The target is a bacterial IS200/IS605 family transposase.

Target sequence: MDENTHDWRTGRHVVYELHAHIVFVTKYRRKVMTPRVAKLLEETFGEVCERFECELEEFETDKDHAHLLVAYPPKTQLSTLVMSLKTNSSKRVREQDWPEVRQALRGDHFWSPSYCIVSCGGAPLEIVREYIRDQQKPNRKYRRKTNE

Starting minibinder: QELEELAKLLAKEMRKEAKKFLEENKFEDPKEFVDEFFPDHMEGILVVVDDDDDDDDDDDEEDKEEIIEEILEAYYYALLWLFRRMLRRRRRRQ

Folding the sequences together gives this model.
């Protein structure tokens, strides 16, 4: 018997659950991950993941960075999920006006604009790269200026 | 542990190569640096820079350099996590 227990309504196509480990770093590598900041981040990330039909499977923080393990379907626009994770979490933490965060901020941003994704399970990394690149390639924002 | 030492060594070499690459190439924003610099030598890690976060209120050169250091720091933690996961897989198999 060769039946797949994850048979979706698209016929023989099987929708896979994919996993990504995402690393966020605080702006200026400020060490702001106190227990209350970490707790609020976890709650916020969990809520955002749920809205995107994803699951926050693991969450860890240390001083200036956060690690998320997220289960997501291949249809998920991962760059949009990440933007939502960063925007919502930054807003909620800053609304608390906790002194350890307020004193450490040097601009408006809680998170670095950079992040890393580690592919684990399901999808080859190249598929994740292409997915993210397609979401982040505006026509005119590529401003490499060389003398050649 | 040995895996942490490997991650530190790889991160140190990556920082050295990034500095050399920045001296040889002129980039106006960190997204261009990421697009051109990051090699595939550690399969499984993708480095991304969002372009929506950069509001120009001051053309501070320190901010650009700090963003690159943040990128390299994120990469280091991604390496550590990847190596720790490989170690956990071996224990579960044993």
């Amino acid at each position: 018997m060769d039946e797949n227990t994850h048979d979706w309504r698209t016929g023989r196509h099987v929708v896979y659950e994919l996993h990504a480990h995402i690393v966020f770093v605080t702006k200026y590598r400020r060490k702001v991950m106190t227990p209350r900041v970490a707790k609020l981040l976890e709650e916020t990330f969990g809520e955002v993941c749920e809205r995107f039909e994803c699951e926050l499977e693991e969450f860890e923080t240390d001083k200036d960075h956060a690690h998320l393990l997220v289960a997501y379907p291949p249809k998920t626009q991962l760059s949009t999920l990440v933007m939502s994770l960063k925007t919502n979490s930054s807003k909620r933490v800053r609304e608390q006006d906790w002194p350890e965060v307020r004193q450490a901020l040097r601009g408006d941003h809680f998170w670095s604009p950079s992040y890393c994704i580690v592919s684990c399970g399901g999808a080859p990394l190249e598929i994740v790269r292409e997915y993210i690149r397609d979401q982040q390639k505006p026509n005119r924002k590529y401003r490499r200026k060389t003398n050649e | 542990q040995e895996l942490e030492e490997l991650a530190k060594l790889l991160a140190k070499e990556m920082r050295k190569e990034a500095k050399k690459f920045l001296e040889e190439n002129k980039f106006e924003d960190p997204k261009e640096f990421v697009d051109e610099f990051f090699p595939d030598h550690m399969e499984g890690i993708l480095v991304v820079v969002d372009d929506d976060d950069d509001d120009d209120d001051d053309d501070d050169e320190e901010d650009k350099e700090e963003i690159i250091e943040e990128i390299l720091e994120a990469y280091y933690y991604a390496l550590l996590w990847l190596f720790r996961r490989m170690l956990r897989r071996r224990r579960r198999r044993q």

All structures and binding outcomes here are computed predictions, not measurements.

## Trial 1

Is binding improved, impaired or maintained when the binder has methionine in place of Gln1, glycine in place of Val48, alanine in place of Glu73 and tyrosine in place of Arg85?

Prediction: Likely improved, and all four carry forward as the running best. In the binder's third helix, Ala73 still rests against target Arg29 but removes a negative charge beside target Asp64, plausibly easing repulsion. On the binder's strand, Gly48 gives up packing against target Tyr115 but keeps their backbone hydrogen bond. Tyr85 grazes the target, and Met1 makes no lasting contact. The binder also shifts, and no single substitution can take the credit.

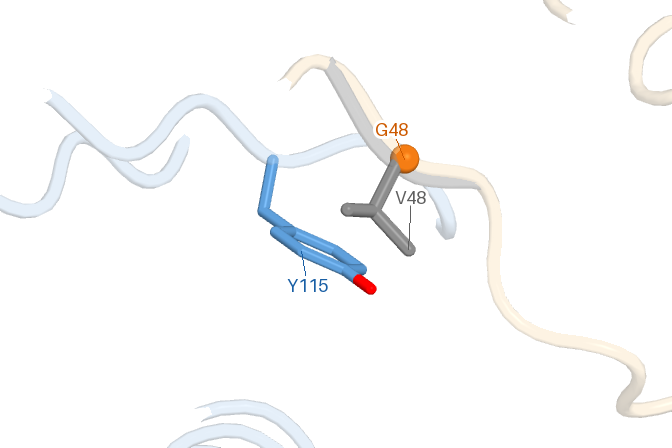
Glycine (orange) in place of the binder's Val48 (gray), beside target Tyr115 (blue). Dashes in these pictures mark polar contacts in a single prediction; the text follows the consensus of the predictions, so the two can differ.

## Trial 2

Do lysine in place of Gly44, valine in place of Ile45, tyrosine in place of Glu70 and aspartate in place of Ala78 strengthen binding over the running best?

Prediction: No, binding weakens greatly, and the binder cannot be reliably placed. Its Glu70 normally hydrogen-bonds to target Ser112 and the backbone of target Tyr28, an arrangement a bulky ring may not reproduce.

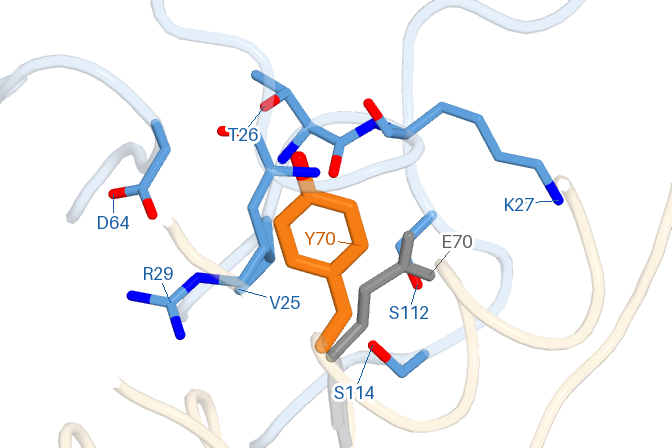
Tyrosine in place of Glu70, overlaid near target Val25, Lys27 and Ser112.

## Trial 3

Do tyrosine in place of Leu46, valine in place of Gly48, glutamate in place of Ala73 and glutamine in place of Arg90 hurt binding?

Prediction: Yes, badly, with no dependable complex. Val48 and Glu73 merely restore starting residues, so suspicion falls on binder position 46, where leucine both pairs with the backbone of target Ile117 and packs against it.

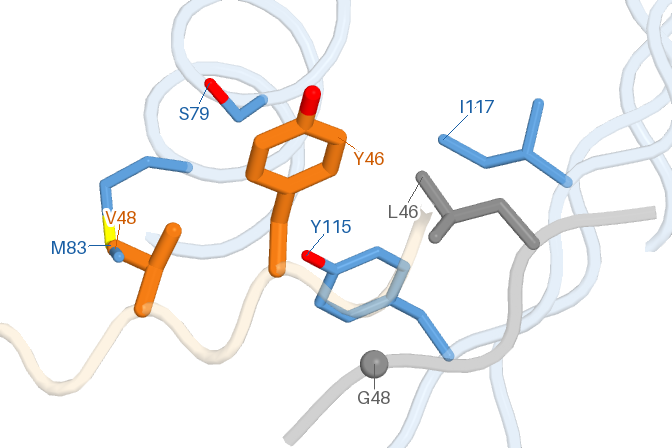
Tyrosine in place of Leu46 and valine in place of Gly48, overlaid near target Tyr115 and Ile117.

## Trial 4

Do isoleucine in place of Leu3, phenylalanine in place of both Met42 and Leu46, and lysine in place of Glu70 affect binding?

Prediction: They seem to: binding falls sharply, and no clear docking emerges. Of these binder positions, only 46 and 70 steadily touch the target, which implicates the ring on the strand, the charge reversal, or both.

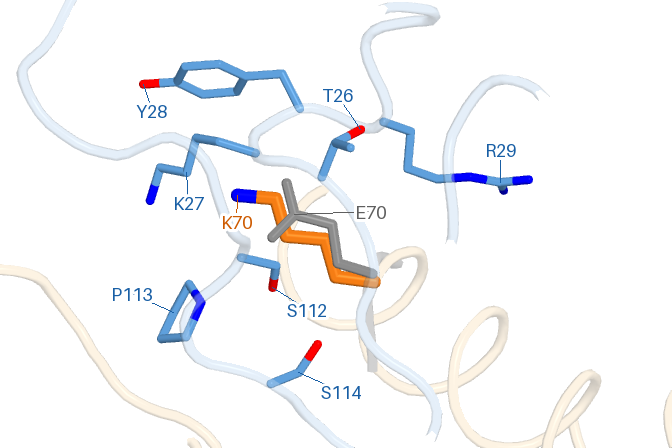
Lysine in place of Glu70, overlaid near target Lys27, Tyr28 and Ser112.

## Trial 5

How does binding fare with tyrosine in place of Glu43, asparagine in place of Val49, leucine in place of Glu70 and phenylalanine in place of Tyr75?

Prediction: Likely much impaired, with the binder's placement uncertain. Leucine cannot make Glu70's side-chain hydrogen bonds, and polar asparagine may be a poor replacement for Val49 against target Pro113.

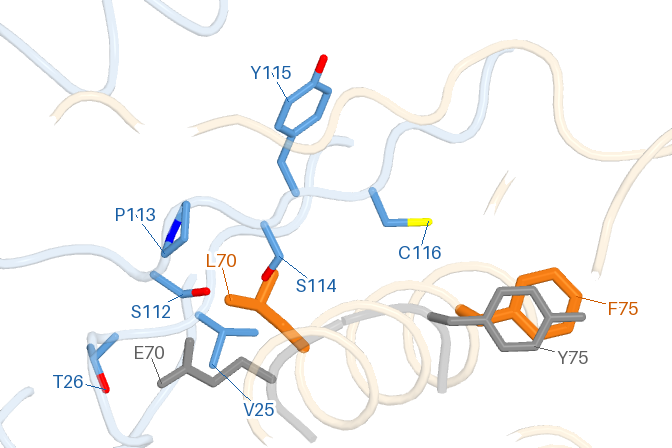
Leucine in place of Glu70 and phenylalanine in place of Tyr75, overlaid near target Ser112 and Cys116.

## Trial 6

Does stronger binding result from lysine in place of Gly44, glutamate in place of Asp50, isoleucine in place of Glu66 and arginine in place of Glu70?

Prediction: No, it is far weaker, with no trustworthy structure. Besides altering Glu70, this set endangers Gly44's backbone bond to target Ser119, Asp50's salt bridge to target Lys86 and Glu66's packing against target Tyr28.

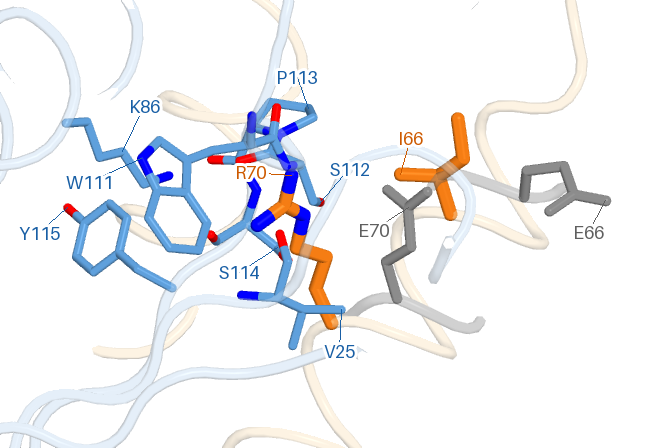
Arginine in place of Glu70 and isoleucine in place of Glu66, overlaid near target Ser112 and Pro113.

## Trial 7

Does binding suffer with phenylalanine in place of Gly48 and isoleucine in place of Arg89?

Prediction: No, it is essentially unchanged, and neither is kept. Phe48 retains the backbone bond and lies against target Tyr115 and Ile117. However, the binder shifts and its Leu46 stops packing against target Ile117, perhaps cancelling the gain. Ile89 stays out of the interface.

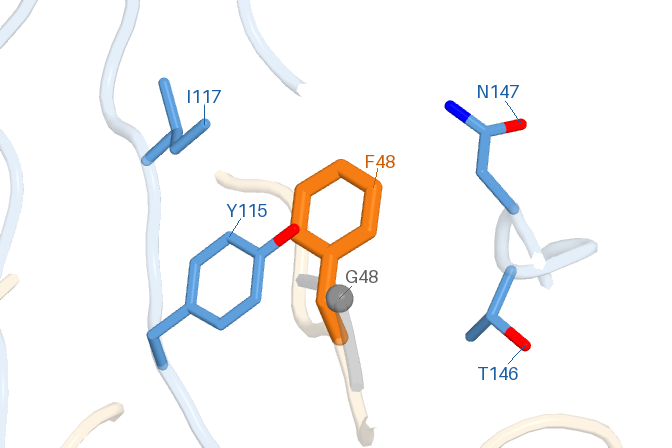
Phenylalanine in place of Gly48, beside target Tyr115 and Ile117.

## Trial 8

Is binding affected by asparagine in place of Leu6, serine in place of Gly48, methionine in place of Ile71 and glutamate in place of Ala74?

Prediction: Apparently so: it drops steeply, leaving no convincing complex. The binder's small Ala74 sits close to target Val23, Val25 and Tyr115, a largely nonpolar spot that probably cannot house a long, charged side chain.

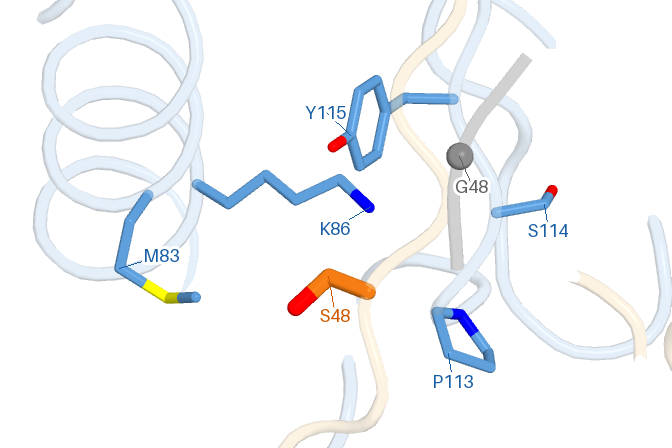
Serine in place of Gly48, overlaid near target Ser114 and Tyr115.

## Trial 9

Do leucine in place of His41, valine in place of Glu66, serine in place of Glu70 and tryptophan in place of Leu82 improve, impair or maintain binding?

Prediction: They likely impair it. The binder still docks, though shifted, with Val66 against target Tyr28 and Trp82 reaching target Pro124 and Leu125. But the short Ser70 loses both of glutamate's hydrogen bonds, which may outweigh the added packing.

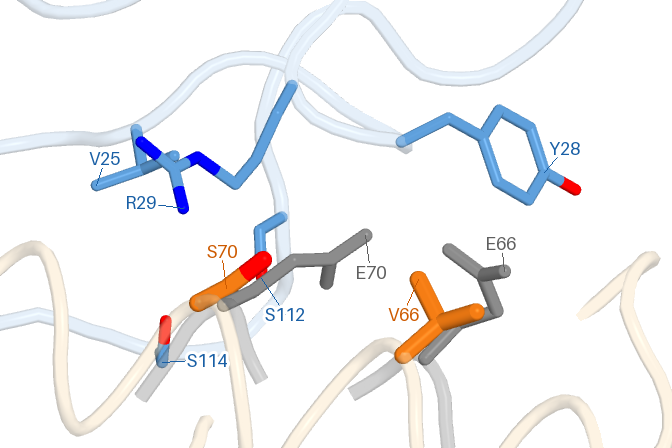
Serine in place of Glu70 and valine in place of Glu66, with target Tyr28 and Ser112.

## Trial 10

Do threonine in place of Leu9 and methionine in place of Arg90 bring tighter binding?

Prediction: No, binding roughly matches the running best, which stays as it is. Neither binder position holds the target firmly before or after, and Met90 only brushes target Arg129.

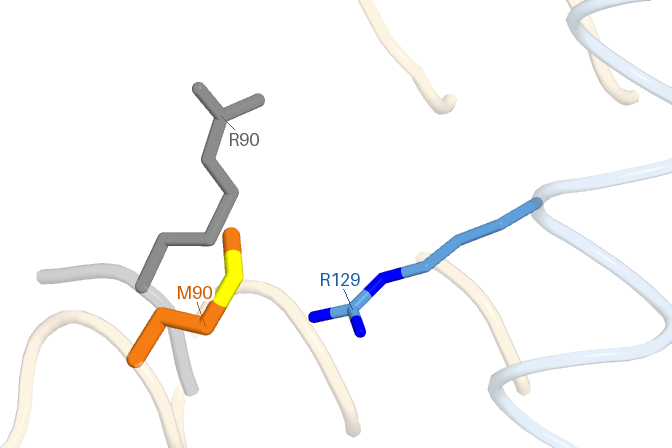
Methionine in place of Arg90, near target Arg129.

## Trial 11

Do leucine in place of Asp63 and phenylalanine in place of Ala73 harm binding?

Prediction: Yes, severely, and the docking becomes unreliable. Leucine cannot replace Asp63's hydrogen bond to target Tyr28, while a ring at binder position 73 may crowd target Arg29.

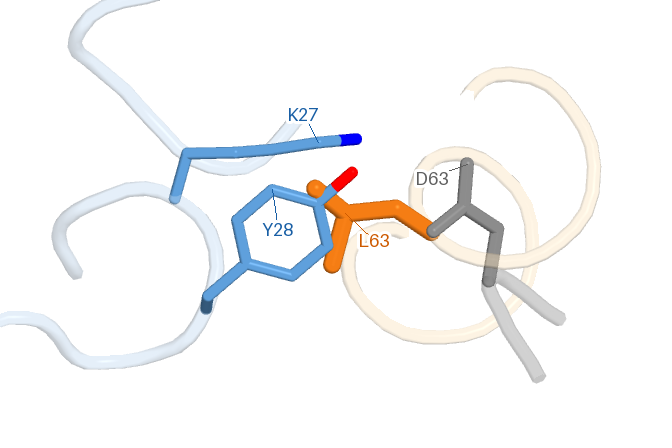
Leucine in place of Asp63, overlaid near target Lys27 and Tyr28.

## Trial 12

Does binding change with asparagine in place of His41, glutamine in place of both Ile45 and Ala74, and glutamate in place of Asp55?

Prediction: It seems to, weakening so much that no credible arrangement remains. Glutamine may be too large for Ala74's niche and too polar for Ile45's seat against target Val118.

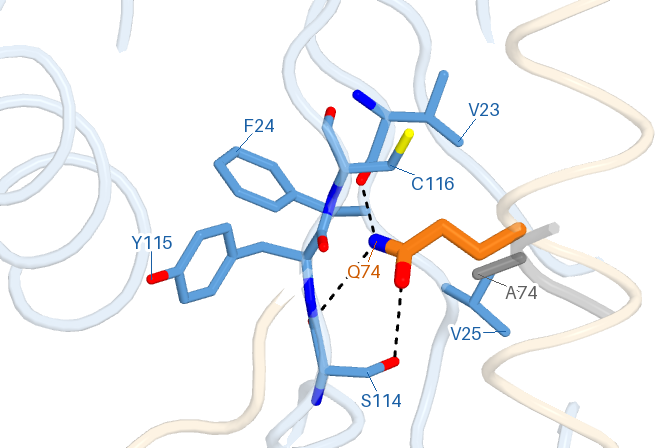
Glutamine in place of Ala74, with target Val23, Val25 and Tyr115.

## Trial 13

Is binding better, worse or the same with arginine in place of Glu43, glutamate in place of Asp55, glutamine in place of Ala73 and tyrosine in place of Arg88?

Prediction: Likely worse. The binder loses Asp55's hydrogen bond to target His109, Ala73's packing against target Arg29 and Arg88's salt bridge to target Glu58. Arg43's glancing contact with target Ala123 seems little compensation.

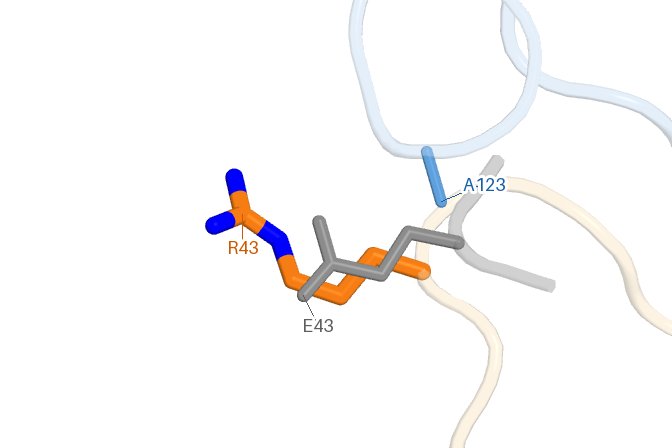
Arginine in place of Glu43, near target Ala123.

## Trial 14

Is binding strengthened by proline in place of Asp50, phenylalanine in place of Ile67, asparagine in place of Tyr77 and alanine in place of Tyr85?

Prediction: No, it weakens drastically, and the binder's position is unresolved. Proline has neither a charge for target Lys86 nor a backbone NH to offer target Pro113. Asparagine also lacks the ring that Tyr77 lays against target Val23, Val25 and His65. Either loss could matter.

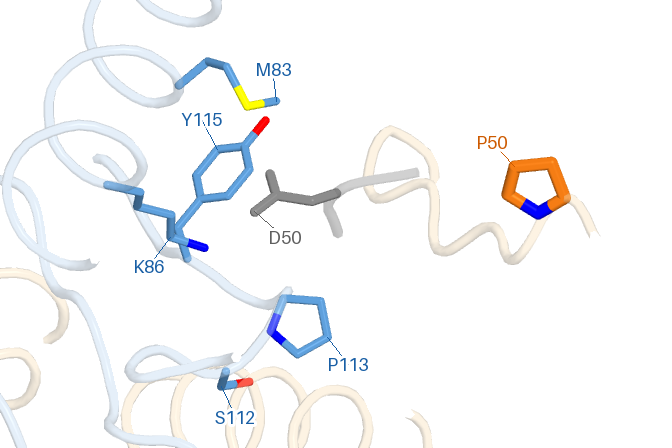
Proline in place of Asp50, overlaid near target Lys86 and Pro113.

## Trial 15

Do tyrosine in place of Trp81 and serine in place of Leu82 hurt binding?

Prediction: No, they help greatly, and both join the running best. Where Trp81 lies against target His21 and His67, Tyr81 meets target Val23, His65 and His67 and hydrogen-bonds to that His65. Ser82 keeps leucine's contact with target Val118 and adds target His21.

Smaller side chains may let the helix settle better, since the binder's Met14, Val47 and Phe83 gain packing too, although its Tyr77 loses hydrogen bonds. The improvement belongs to the pair, as neither is tested alone.

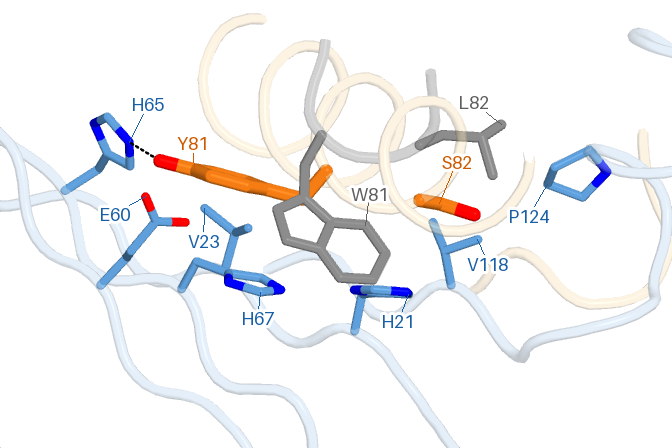
Tyrosine in place of Trp81 and serine in place of Leu82, with target His21, His65, His67 and Val118.

## Trial 16

Do phenylalanine in place of Gly44, asparagine in place of both Asp53 and Tyr77, and tyrosine in place of Leu79 alter binding?

Prediction: They appear to: binding falls far below the new running best, without a reliable fit. Tyr77's ring is again removed, and replacing flexible Gly44 may disturb its backbone pairing with target Ser119.

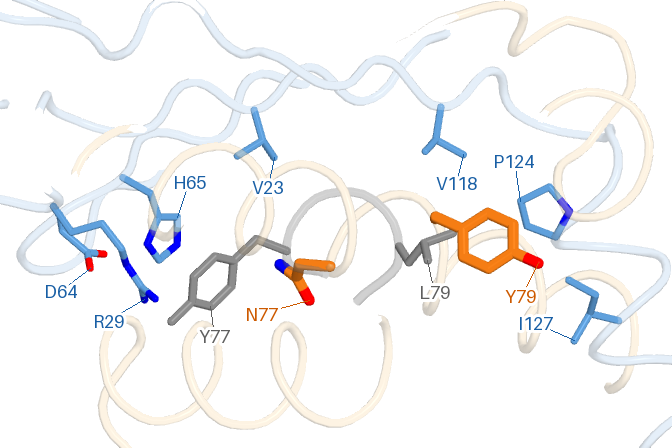
Asparagine in place of Tyr77 and tyrosine in place of Leu79, overlaid near target Val23, His65 and Val118.

## Trial 17

Do asparagine in place of Glu43 and glutamate in place of Ile67 raise, lower or preserve binding?

Prediction: They likely lower it greatly. Asn43 loses the backbone bond to target Ala123, and Glu67 trades isoleucine's packing against target Pro113 for a faint touch on target Lys27. A charge probably suits that nonpolar proline ring poorly.

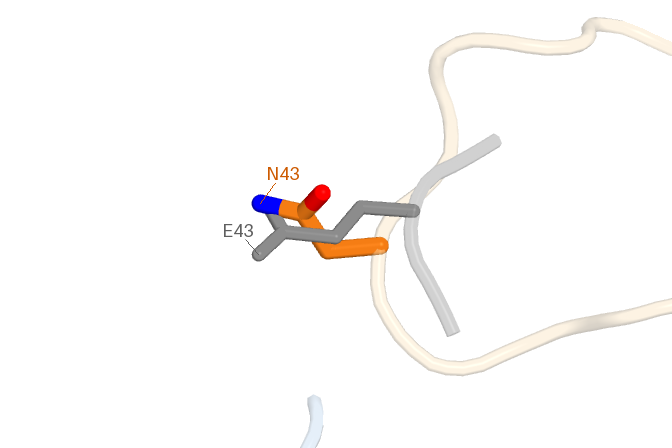
Asparagine in place of Glu43, with no target residue close enough to draw.

## What this target wants

The best predicted design carries the substitutions from trials 1 and 15 and far surpasses the start: MELEELAKLLAKEMRKEAKKFLEENKFEDPKEFVDEFFPDHMEGILVGVDDDDDDDDDDDEEDKEEIIEEILAAYYYALLYSFRYMLRRRRRRQ

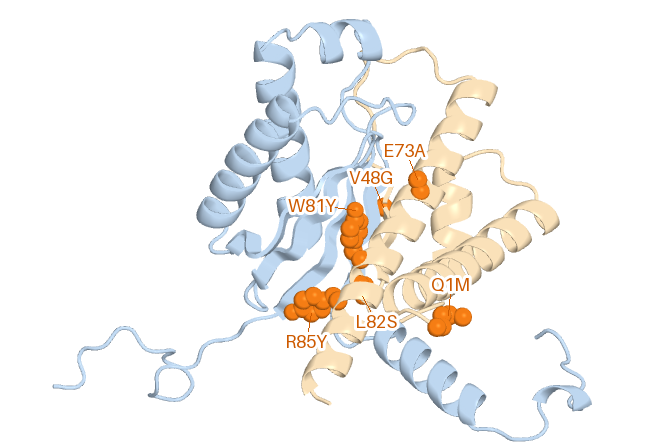
The final complex, with the target pale blue, the binder pale orange and side chains that differ from the start as orange spheres.

The predictions favor a binder that pairs backbone to backbone with the target, using Gly44, Leu46, Gly48 and Asp50 opposite target Ser119, Ile117, Tyr115 and Pro113. Asp50 also supplies a negative charge for target Lys86, while position 48 accommodates either glycine or phenylalanine.

Along the binder's third helix, they favor nonpolar Ile67, hydrogen-bonding Glu70, small alanines at 73, 74 and 78, an aromatic Tyr77, and Tyr81 paired with Ser82 against the target's histidines. Nonpolar residues complete the modelled interface: the binder's Leu6, Leu9, Leu10, Met14, Phe83 and Met86 cover the target helix from Pro124 to Tyr131.

The predictions disfavor designs that replace the binder's Gly44, Asp50, Ile67, Glu70 or Tyr77, put a ring at 46, or enlarge 73 or 74. Because these substitutions always come with others, each warning is an inference, with the most repeated evidence for keeping Glu70.